Designing a minibinder against oxidized purine nucleoside triphosphate hydrolase

The target is oxidized purine nucleoside triphosphate hydrolase from an uncultured bacterium.

Target sequence: MNKKITTLCLINKNGKVLLGMKKRGFGEGRWNGFGGKVHDGETIEETAMREIKEEAGITPIGMKKFGVILFKFKENGLEGNPDIEVNIFGASDFKGEITESEEMRPMWFAHGDIPFEDMWPDDKYWVSMFLAGKTFKGEFVFDDINTIISHDLEEVESL

Starting binder: MSDLSEEEREEFLALYRRYKRRYREAQRQGNEEGMKRVFADIEFLFDVYDIDVDDEELERLVNQ

Structure prediction before any mutation:
């Protein structure tokens, strides 16, 4: 079974992070960073740039990779589902005008106001490391898509 | 359906049939929370395979 490769990009500027409210489809009603699946013919970095442009109308400046998180589903309700690799990027600046799309409604959050209760359950574990400028690797094992059984998250020197 | 390869389609259908069976079992037991959990798993499965579906359509499909 092939691993699925995905991206997530967050803009962290002036003490605030830009998140998007998912307006429809999988994850509707949750705040998230901007991203999607890596398809044939694109690099991971190209995907991250394309997705945030499509979803929020902007192009990150000086985008860097901050983390890699692996989602596993081996032992419980989601047994057989492909592993999901999430490549987490961030930037402190951008070009363009933040624009609501069909998929996402963007909004700035002060770091202390990040709405973790309305985000995916792994976010509360790694977002703080991202905001602190740390580079990290993680693995999360899910029972169902909303329930983490276990996780391992560590700061690393390089990805 | 989306533009899945034959192999991807077979993988998806095998997983979908398993998850649908679990959804139907929860339904037979009157397990509302179990139905919600499995429904979210099915939504995720469709997303993993790039199949665009809204919740209303998906609800119809799992109850066929």
């Amino acid at each position: 079974m092939n691993k699925k490769i995905t991206t997530l990009c967050l803009i962290n500027k002036n003490g605030k992070v830009l998140l998007g409210m998912k307006k429809r489809g999988f994850g509707e009603g949750r705040w998230n960073g901007f991203g999607g699946k890596v398809h044939d013919g694109e690099t991971i970095e190209e995907t991250a740039m394309r997705e945030i442009k499509e979803e929020a109308g902007i192009t990150p400046i000086g985008m860097k990779k901050f983390g890699v998180i692996l989602f596993k589903f081996k032992e419980n309700g989601l047994e057989g589902n492909p592993d999901i690799e999430v490549n987490i990027f961030g930037a402190s600046d951008f070009k363009g005008e933040i624009t609501e799309s069909e998929e996402m409604r963007p909004m700035w959050f002060a770091h202390g106001d990040i709405p973790f209760e309305d985000m995916w359950p792994d976010d509360k574990y790694w977002v703080s490391m991202f905001l602190a400028g740390k580079t990290f690797k993680g693995e999360f094992v899910f029972d169902d898509i909303n329930t983490i059984i276990s996780h391992d998250l560590e700061e690393v020197e390089s990805l | 359906m989306s533009d899945l390869s034959e192999e991807e389609r077979e993988e998806f259908l095998a997983l979908y049939r398993r998850y649908k069976r679990r959804y139907r079992e929860a339904q037979r037991q009157g397990n509302e929370e179990g139905m919600k959990r499995v429904f979210a798993d099915i939504e995720f499965l469709f997303d993993v395979y790039d199949i665009d579906v809204d919740d209303e359509e998906l609800e119809r499909l799992v109850n066929q």

All structures and binding outcomes here are computer predictions, not laboratory measurements.

Problem. How does L15->F + F44->I + L45->M compare with the starting binder? Its L15 rests on target G80, L45 grazes target N81, and F44 nestles among target F26, F73, L78, N81, I84 and I145.

Solution. Predicted binding is far weaker, and the start remains the current lead. The mutant cannot be placed reliably on the target. Isoleucine, branched near the backbone, may fit the largely hydrophobic patch poorly, but any of the replacements could be responsible.

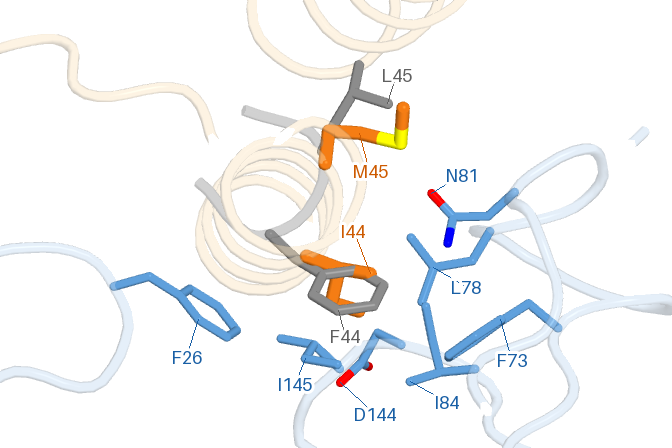
F44->I + L45->M overlaid on the earlier pose near target F26, F73 and I145, with old side chains gray, new ones orange and target residues blue. The close-ups each come from a single predicted structure, whose polar contacts are dashed; the discussion ignores those that don't recur across predictions.

Problem. Binder L15 lies against target G80, and binder E43 just reaches target F26. What does L15->D + E43->T do?

Solution. It brings a large predicted loss and is discarded. No dependable bound arrangement emerges. One possible cost is pressing a charged aspartate, which prefers water, against the target's loop.

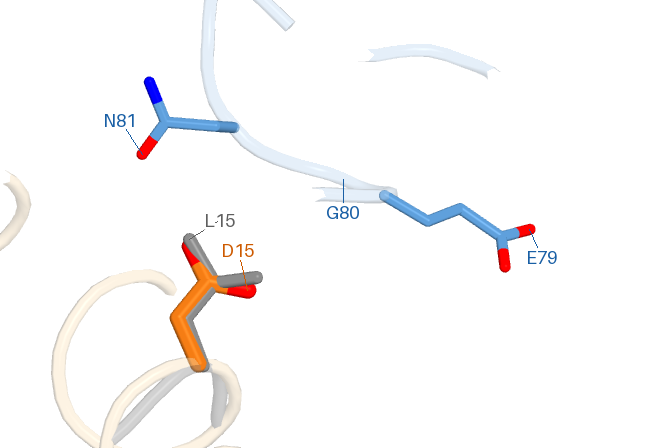
L15->D overlaid on the earlier pose beside target E79, G80 and N81.

Problem. What follows from R22->T + R37->K? Binder R22 hydrogen-bonds to the backbone of target G77, and binder R37 forms a salt bridge with target D144.

Solution. The prediction hardly moves, so the current lead stays. T22 has no lasting contact and the new lysine only brushes D144, suggesting that neither original interaction is essential here.

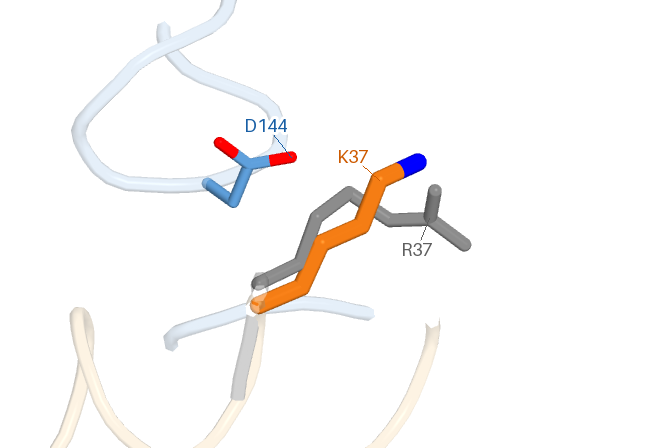
R37->K beside target D144.

Problem. Binder L15 touches target G80. Binder D41 contacts target L78, hydrogen-bonds to the backbone of target I145, and sits against the similarly charged target D144. How does L15->I + D41->M fare?

Solution. It comes out ahead in the prediction and becomes the current lead. M41 fits against target F73, N81, D144 and I145, with a backbone hydrogen bond to N81, while I15 skims target G80 and P82. Binder E11 and Y19 gain hydrogen bonds to target N2 and N81, respectively. Trading charge repulsion for hydrophobic packing probably helps, though neither replacement is tested alone.

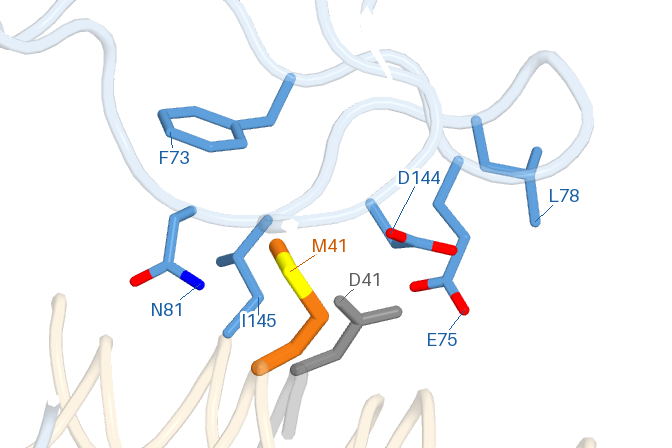
D41->M among target F73, N81, D144 and I145.

Problem. What about I15->N + D50->N? Binder I15 lightly touches target G80 and P82, and D50, in a binder loop, grazes target H39.

Solution. The mutant underperforms in silico and is dropped. N15 hydrogen-bonds to the G80 backbone and N50 leans on target K37, but binder M41 loses its packing with target N81. The new bond may not repay the loss of a hydrophobic side chain or a negative charge.

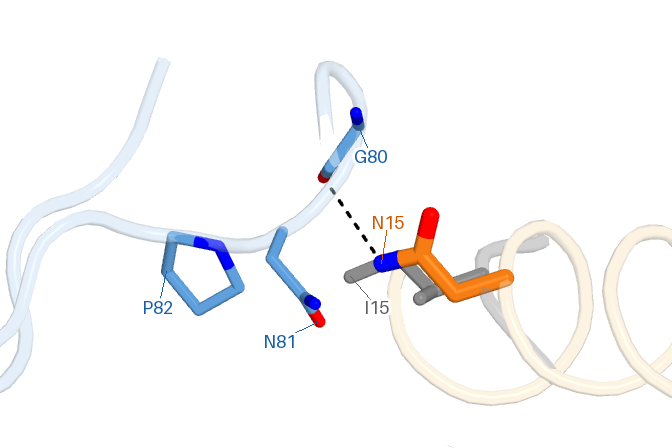
I15->N beside target G80, N81 and P82.

Problem. Binder R37 pairs with target D144, and binder Y49 rests on target K4 and P82. Where does R37->Q + Y49->F land?

Solution. It falls behind in the prediction and is not kept. F49 keeps the same neighbours, but Q37 gives up the salt bridge, and binder E11 loses its hydrogen bond to target N2. Removing a positive charge beside an acidic site is a plausible cause.

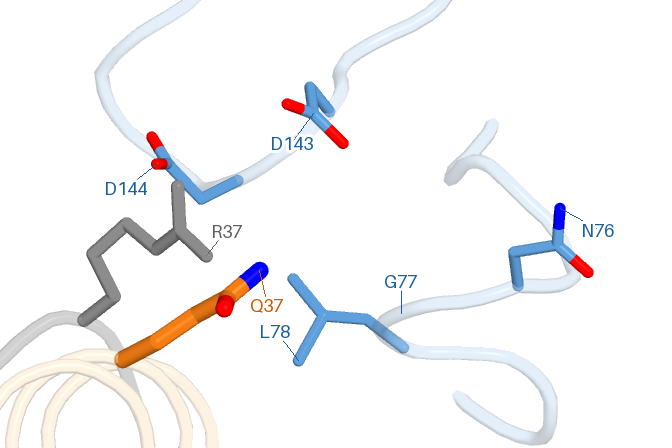
R37->Q near target L78, D143 and D144.

Problem. How does the binder respond to E7->K + E43->D? Its E7 brushes target N2, and its E43 lies on target F26.

Solution. Predicted binding is about the same, and the current lead stands. K7 finds no regular partner and D43 still meets F26, so the shorter acid seems to serve equally well.

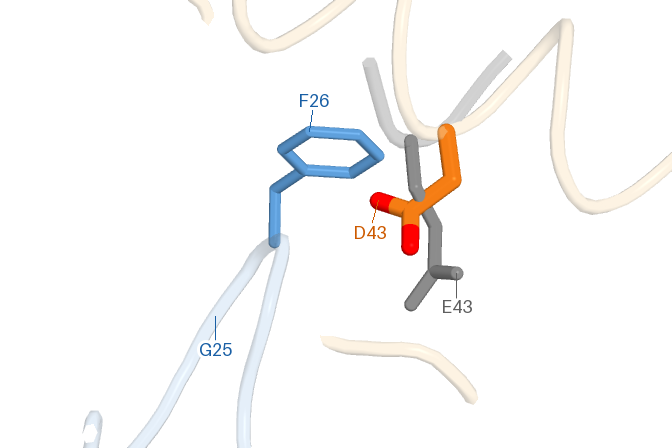
E43->D beside target G25 and F26.

Problem. Binder E11 hydrogen-bonds to target N2 and forms a salt bridge with target K4. Binder L45 meets target N81 through packing and a backbone hydrogen bond. What comes of E11->R + L45->E?

Solution. The pair is predicted to diminish binding and is set aside. The mutant's position on the target is uncertain. Arginine might repel K4, or glutamate might bury a charge where leucine fitted.

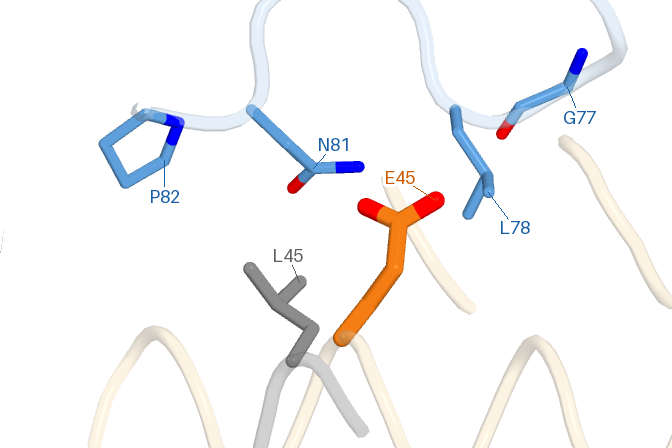
L45->E near target L78, N81 and P82.

Problem. What is the effect of E43->V + D52->E, given that binder E43 contacts target F26 and binder D52 forms a salt bridge with target R24?

Solution. The mutant is roughly level in silico and is not adopted. V43 still touches F26, while E52 loses steady contact. Either the bridge matters little or the replacements offset each other.

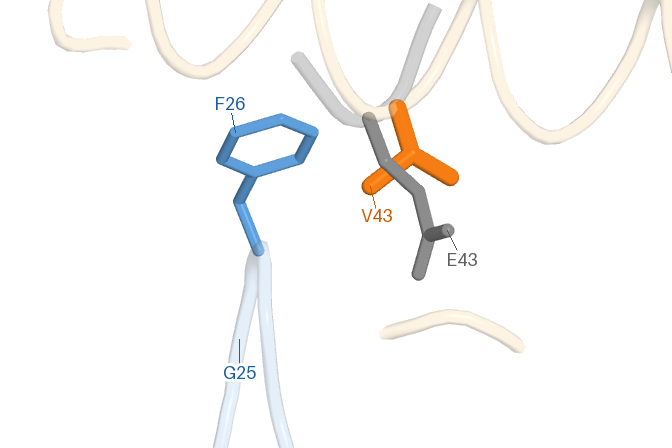
E43->V beside target G25 and F26.

Problem. Binder E11 engages target N2 and K4, while binder F44 sits among target F26, F73, N81, I84 and I145. How does E11->Q + F44->V compare?

Solution. Predicted binding is weaker, so the current lead holds. There is no trustworthy pose to inspect. Valine may be too short for the patch, and glutamine cannot form a salt bridge with K4.

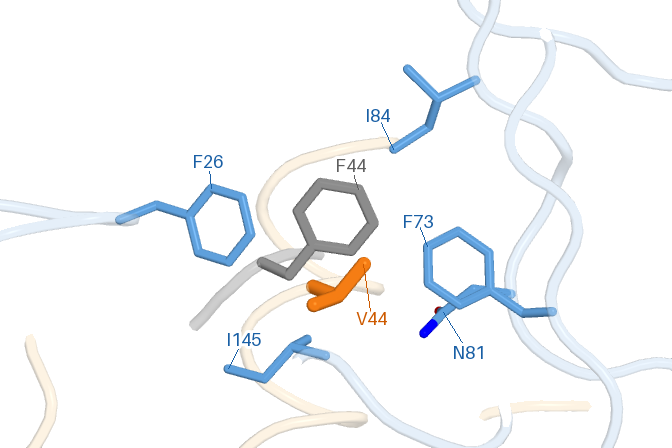
F44->V among target F26, F73, N81, I84 and I145.

Problem. What happens with E43->F + F44->L? Binder E43 lies on target F26, and binder F44 occupies the patch around target F26, F73 and I145.

Solution. This is a predicted gain, and both replacements carry forward. F43 covers target G25 and F26, while L44 reaches target F26, F73, N81 and I145. The new ring may extend the hydrophobic contact, and leucine may suit this helical site better than isoleucine or valine. Their contributions cannot be separated.

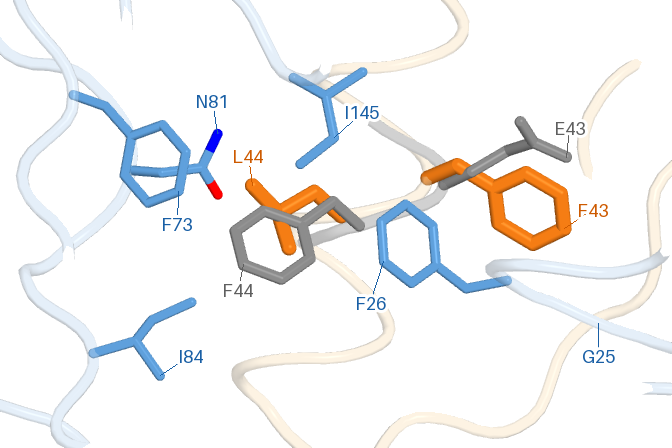
E43->F + F44->L against target G25, F26, F73 and I145.

Problem. Binder I15 now rests on target G80, binder R18 forms a salt bridge with target E75, and binder V62 has no regular target partner. What does I15->L + R18->S + V62->L yield?

Solution. It comes out behind in the prediction and is rejected. L15 touches target M1 and G80, while S18 and L62 make no lasting contact. The missing salt bridge may explain this, though the return to leucine could contribute.

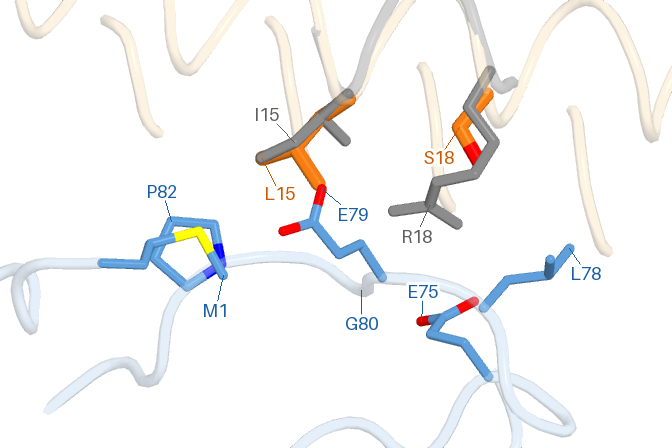
I15->L + R18->S near target M1, E75, E79 and G80.

Problem. How does Q27->A + R37->K perform? Binder Q27 does not consistently touch the target, and binder R37 pairs with target D144.

Solution. It outperforms the current lead in silico and takes its place. The new lysine bridges to target D143 while touching D144, and A27 has no steady partner. Binder Y19 and L44 gain packing with target G80 and I84, respectively, and binder D55 no longer crowds the like charge of target E28. Since R37->K brought no predicted gain alongside R22->T, helix-favoring alanine or a subtle shift in fit may be involved.

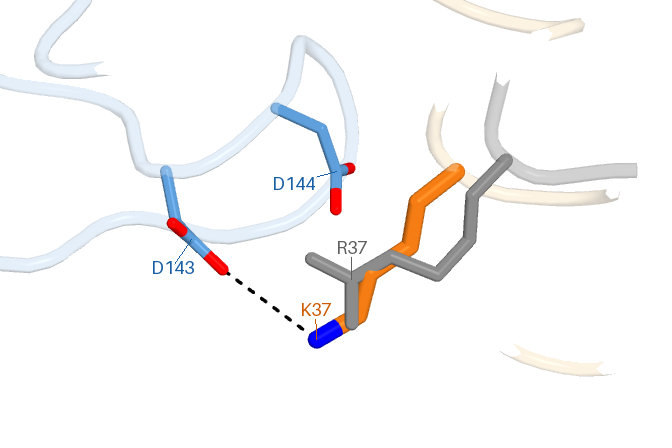
R37->K beside target D143 and D144.

Problem. Binder K37 meets target D143 and D144, binder A40 grazes target F26, I145 and N146, and binder V48 sits against target K4, P82 and I84. What results from K37->R + A40->G + V48->T?

Solution. Predicted binding is stronger, making this the current lead. R37 bridges to both aspartates, G40 skims F26 and I145, and T48 keeps valine's neighbours while adding a hydrogen bond to target N81. Binder Y19 and M41 each lose a hydrogen bond to N81. The broader charge pairing may help, but no replacement is isolated.

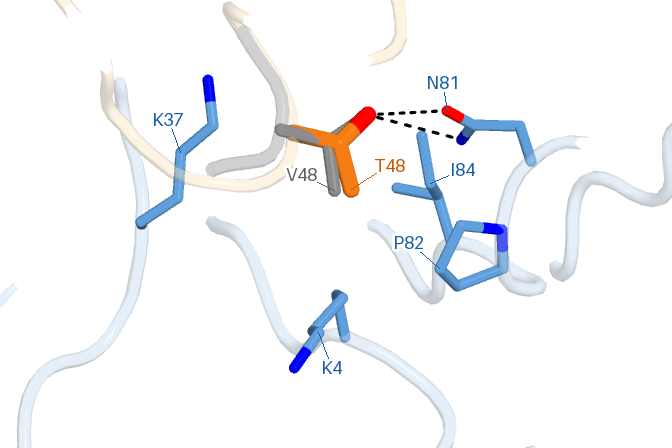
V48->T near target K4, N81, P82 and I84.

Problem. Where does Y19->H + D50->E leave the design? Binder Y19 touches target G80 and hydrogen-bonds to the backbone of target N81, while binder D50 hydrogen-bonds to target H39.

Solution. The pair is predicted to boost binding and joins the current lead. H19 hydrogen-bonds to N81, and E50 keeps the H39 bond while lying against target K37 and H39. Contacts with N81 shift from binder L44 and T48 to binder M41 and L45. Glutamate's longer reach, histidine's more compact ring, or both may improve the fit.

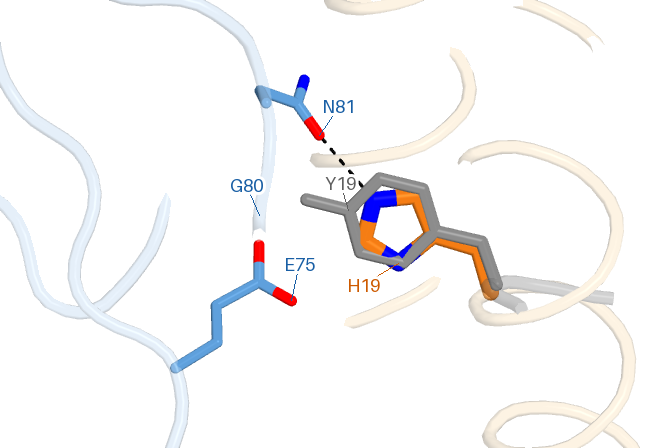
Y19->H near target E75, G80 and N81.

Problem. Neither S2 nor E33 of the binder holds a contact with the target. What does S2->D + E33->A do?

Solution. The prediction is essentially unchanged, and the mutant is not kept. Both new residues also lack steady partners, which probably explains the tie.

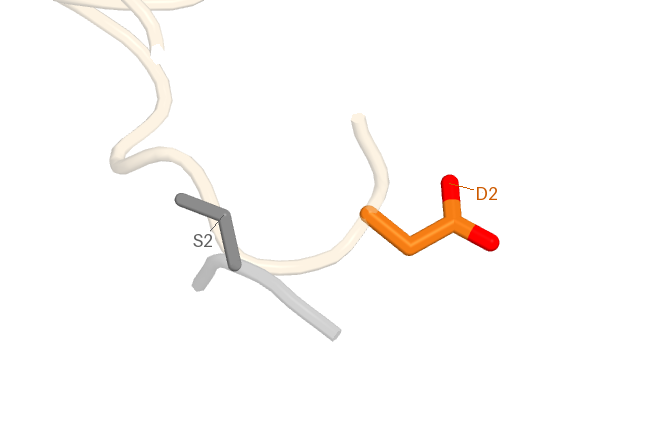
S2->D with the old binder overlaid on the new pose and no target residue near enough to draw.

Problem. How does M1->L + R17->G fare, when binder M1 and R17 have no persistent target contact?

Solution. Predicted binding stays about level, and the current lead is retained. Neither new residue engages the target. Binder D55 loses its close approach to target E28, apparently without net benefit.

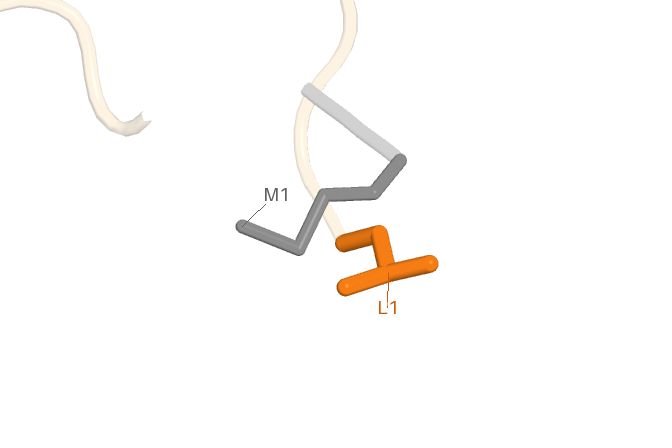
Binder M1->L, with no target residue near enough to draw.

The best design overall carries L15->I + Y19->H + Q27->A + A40->G + D41->M + E43->F + F44->L + V48->T + D50->E, with arginine restored at position 37. Its predicted binding is far stronger than the starting binder's, and its interface is modelled with confidence.

Final binder: MSDLSEEEREEFLAIYRRHKRRYREAARQGNEEGMKRVFGMIFLLFDTYEIDVDDEELERLVNQ

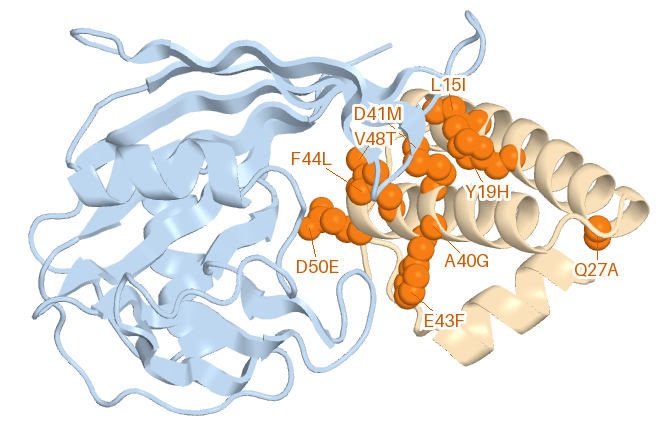
The final complex, with the target pale blue, the binder pale orange and side chains that differ from the start as orange spheres.

The predictions favor a hydrophobic centre on the binder's second helix: methionine at 41 and leucine at 44 against target F73 and I145, with phenylalanine at 43 over target G25 and F26. Nearby, binder L45 and the hydrogen-bonding H19 meet target N81, binder I15 and Y49 rest on target P82, and binder T48 and Y49 touch target K4.

Around that centre, they favor complementary charges. Binder R37 pairs with target D143 and D144, and lysine also serves there. Binder R18 and R22 face target E79 and E75, while acidic binder D47 and E50 meet target K37 and H39. Binder R22 and D52, the partner of target R24, appear more dispensable.

Because replacements always come in groups, the warnings are tentative. The predictions favor avoiding an acid at binder position 41 or 45, isoleucine or valine at 44, a polar or aromatic residue at 15, and the loss of positive charge at 18 or 37 or negative charge at 11 or 50.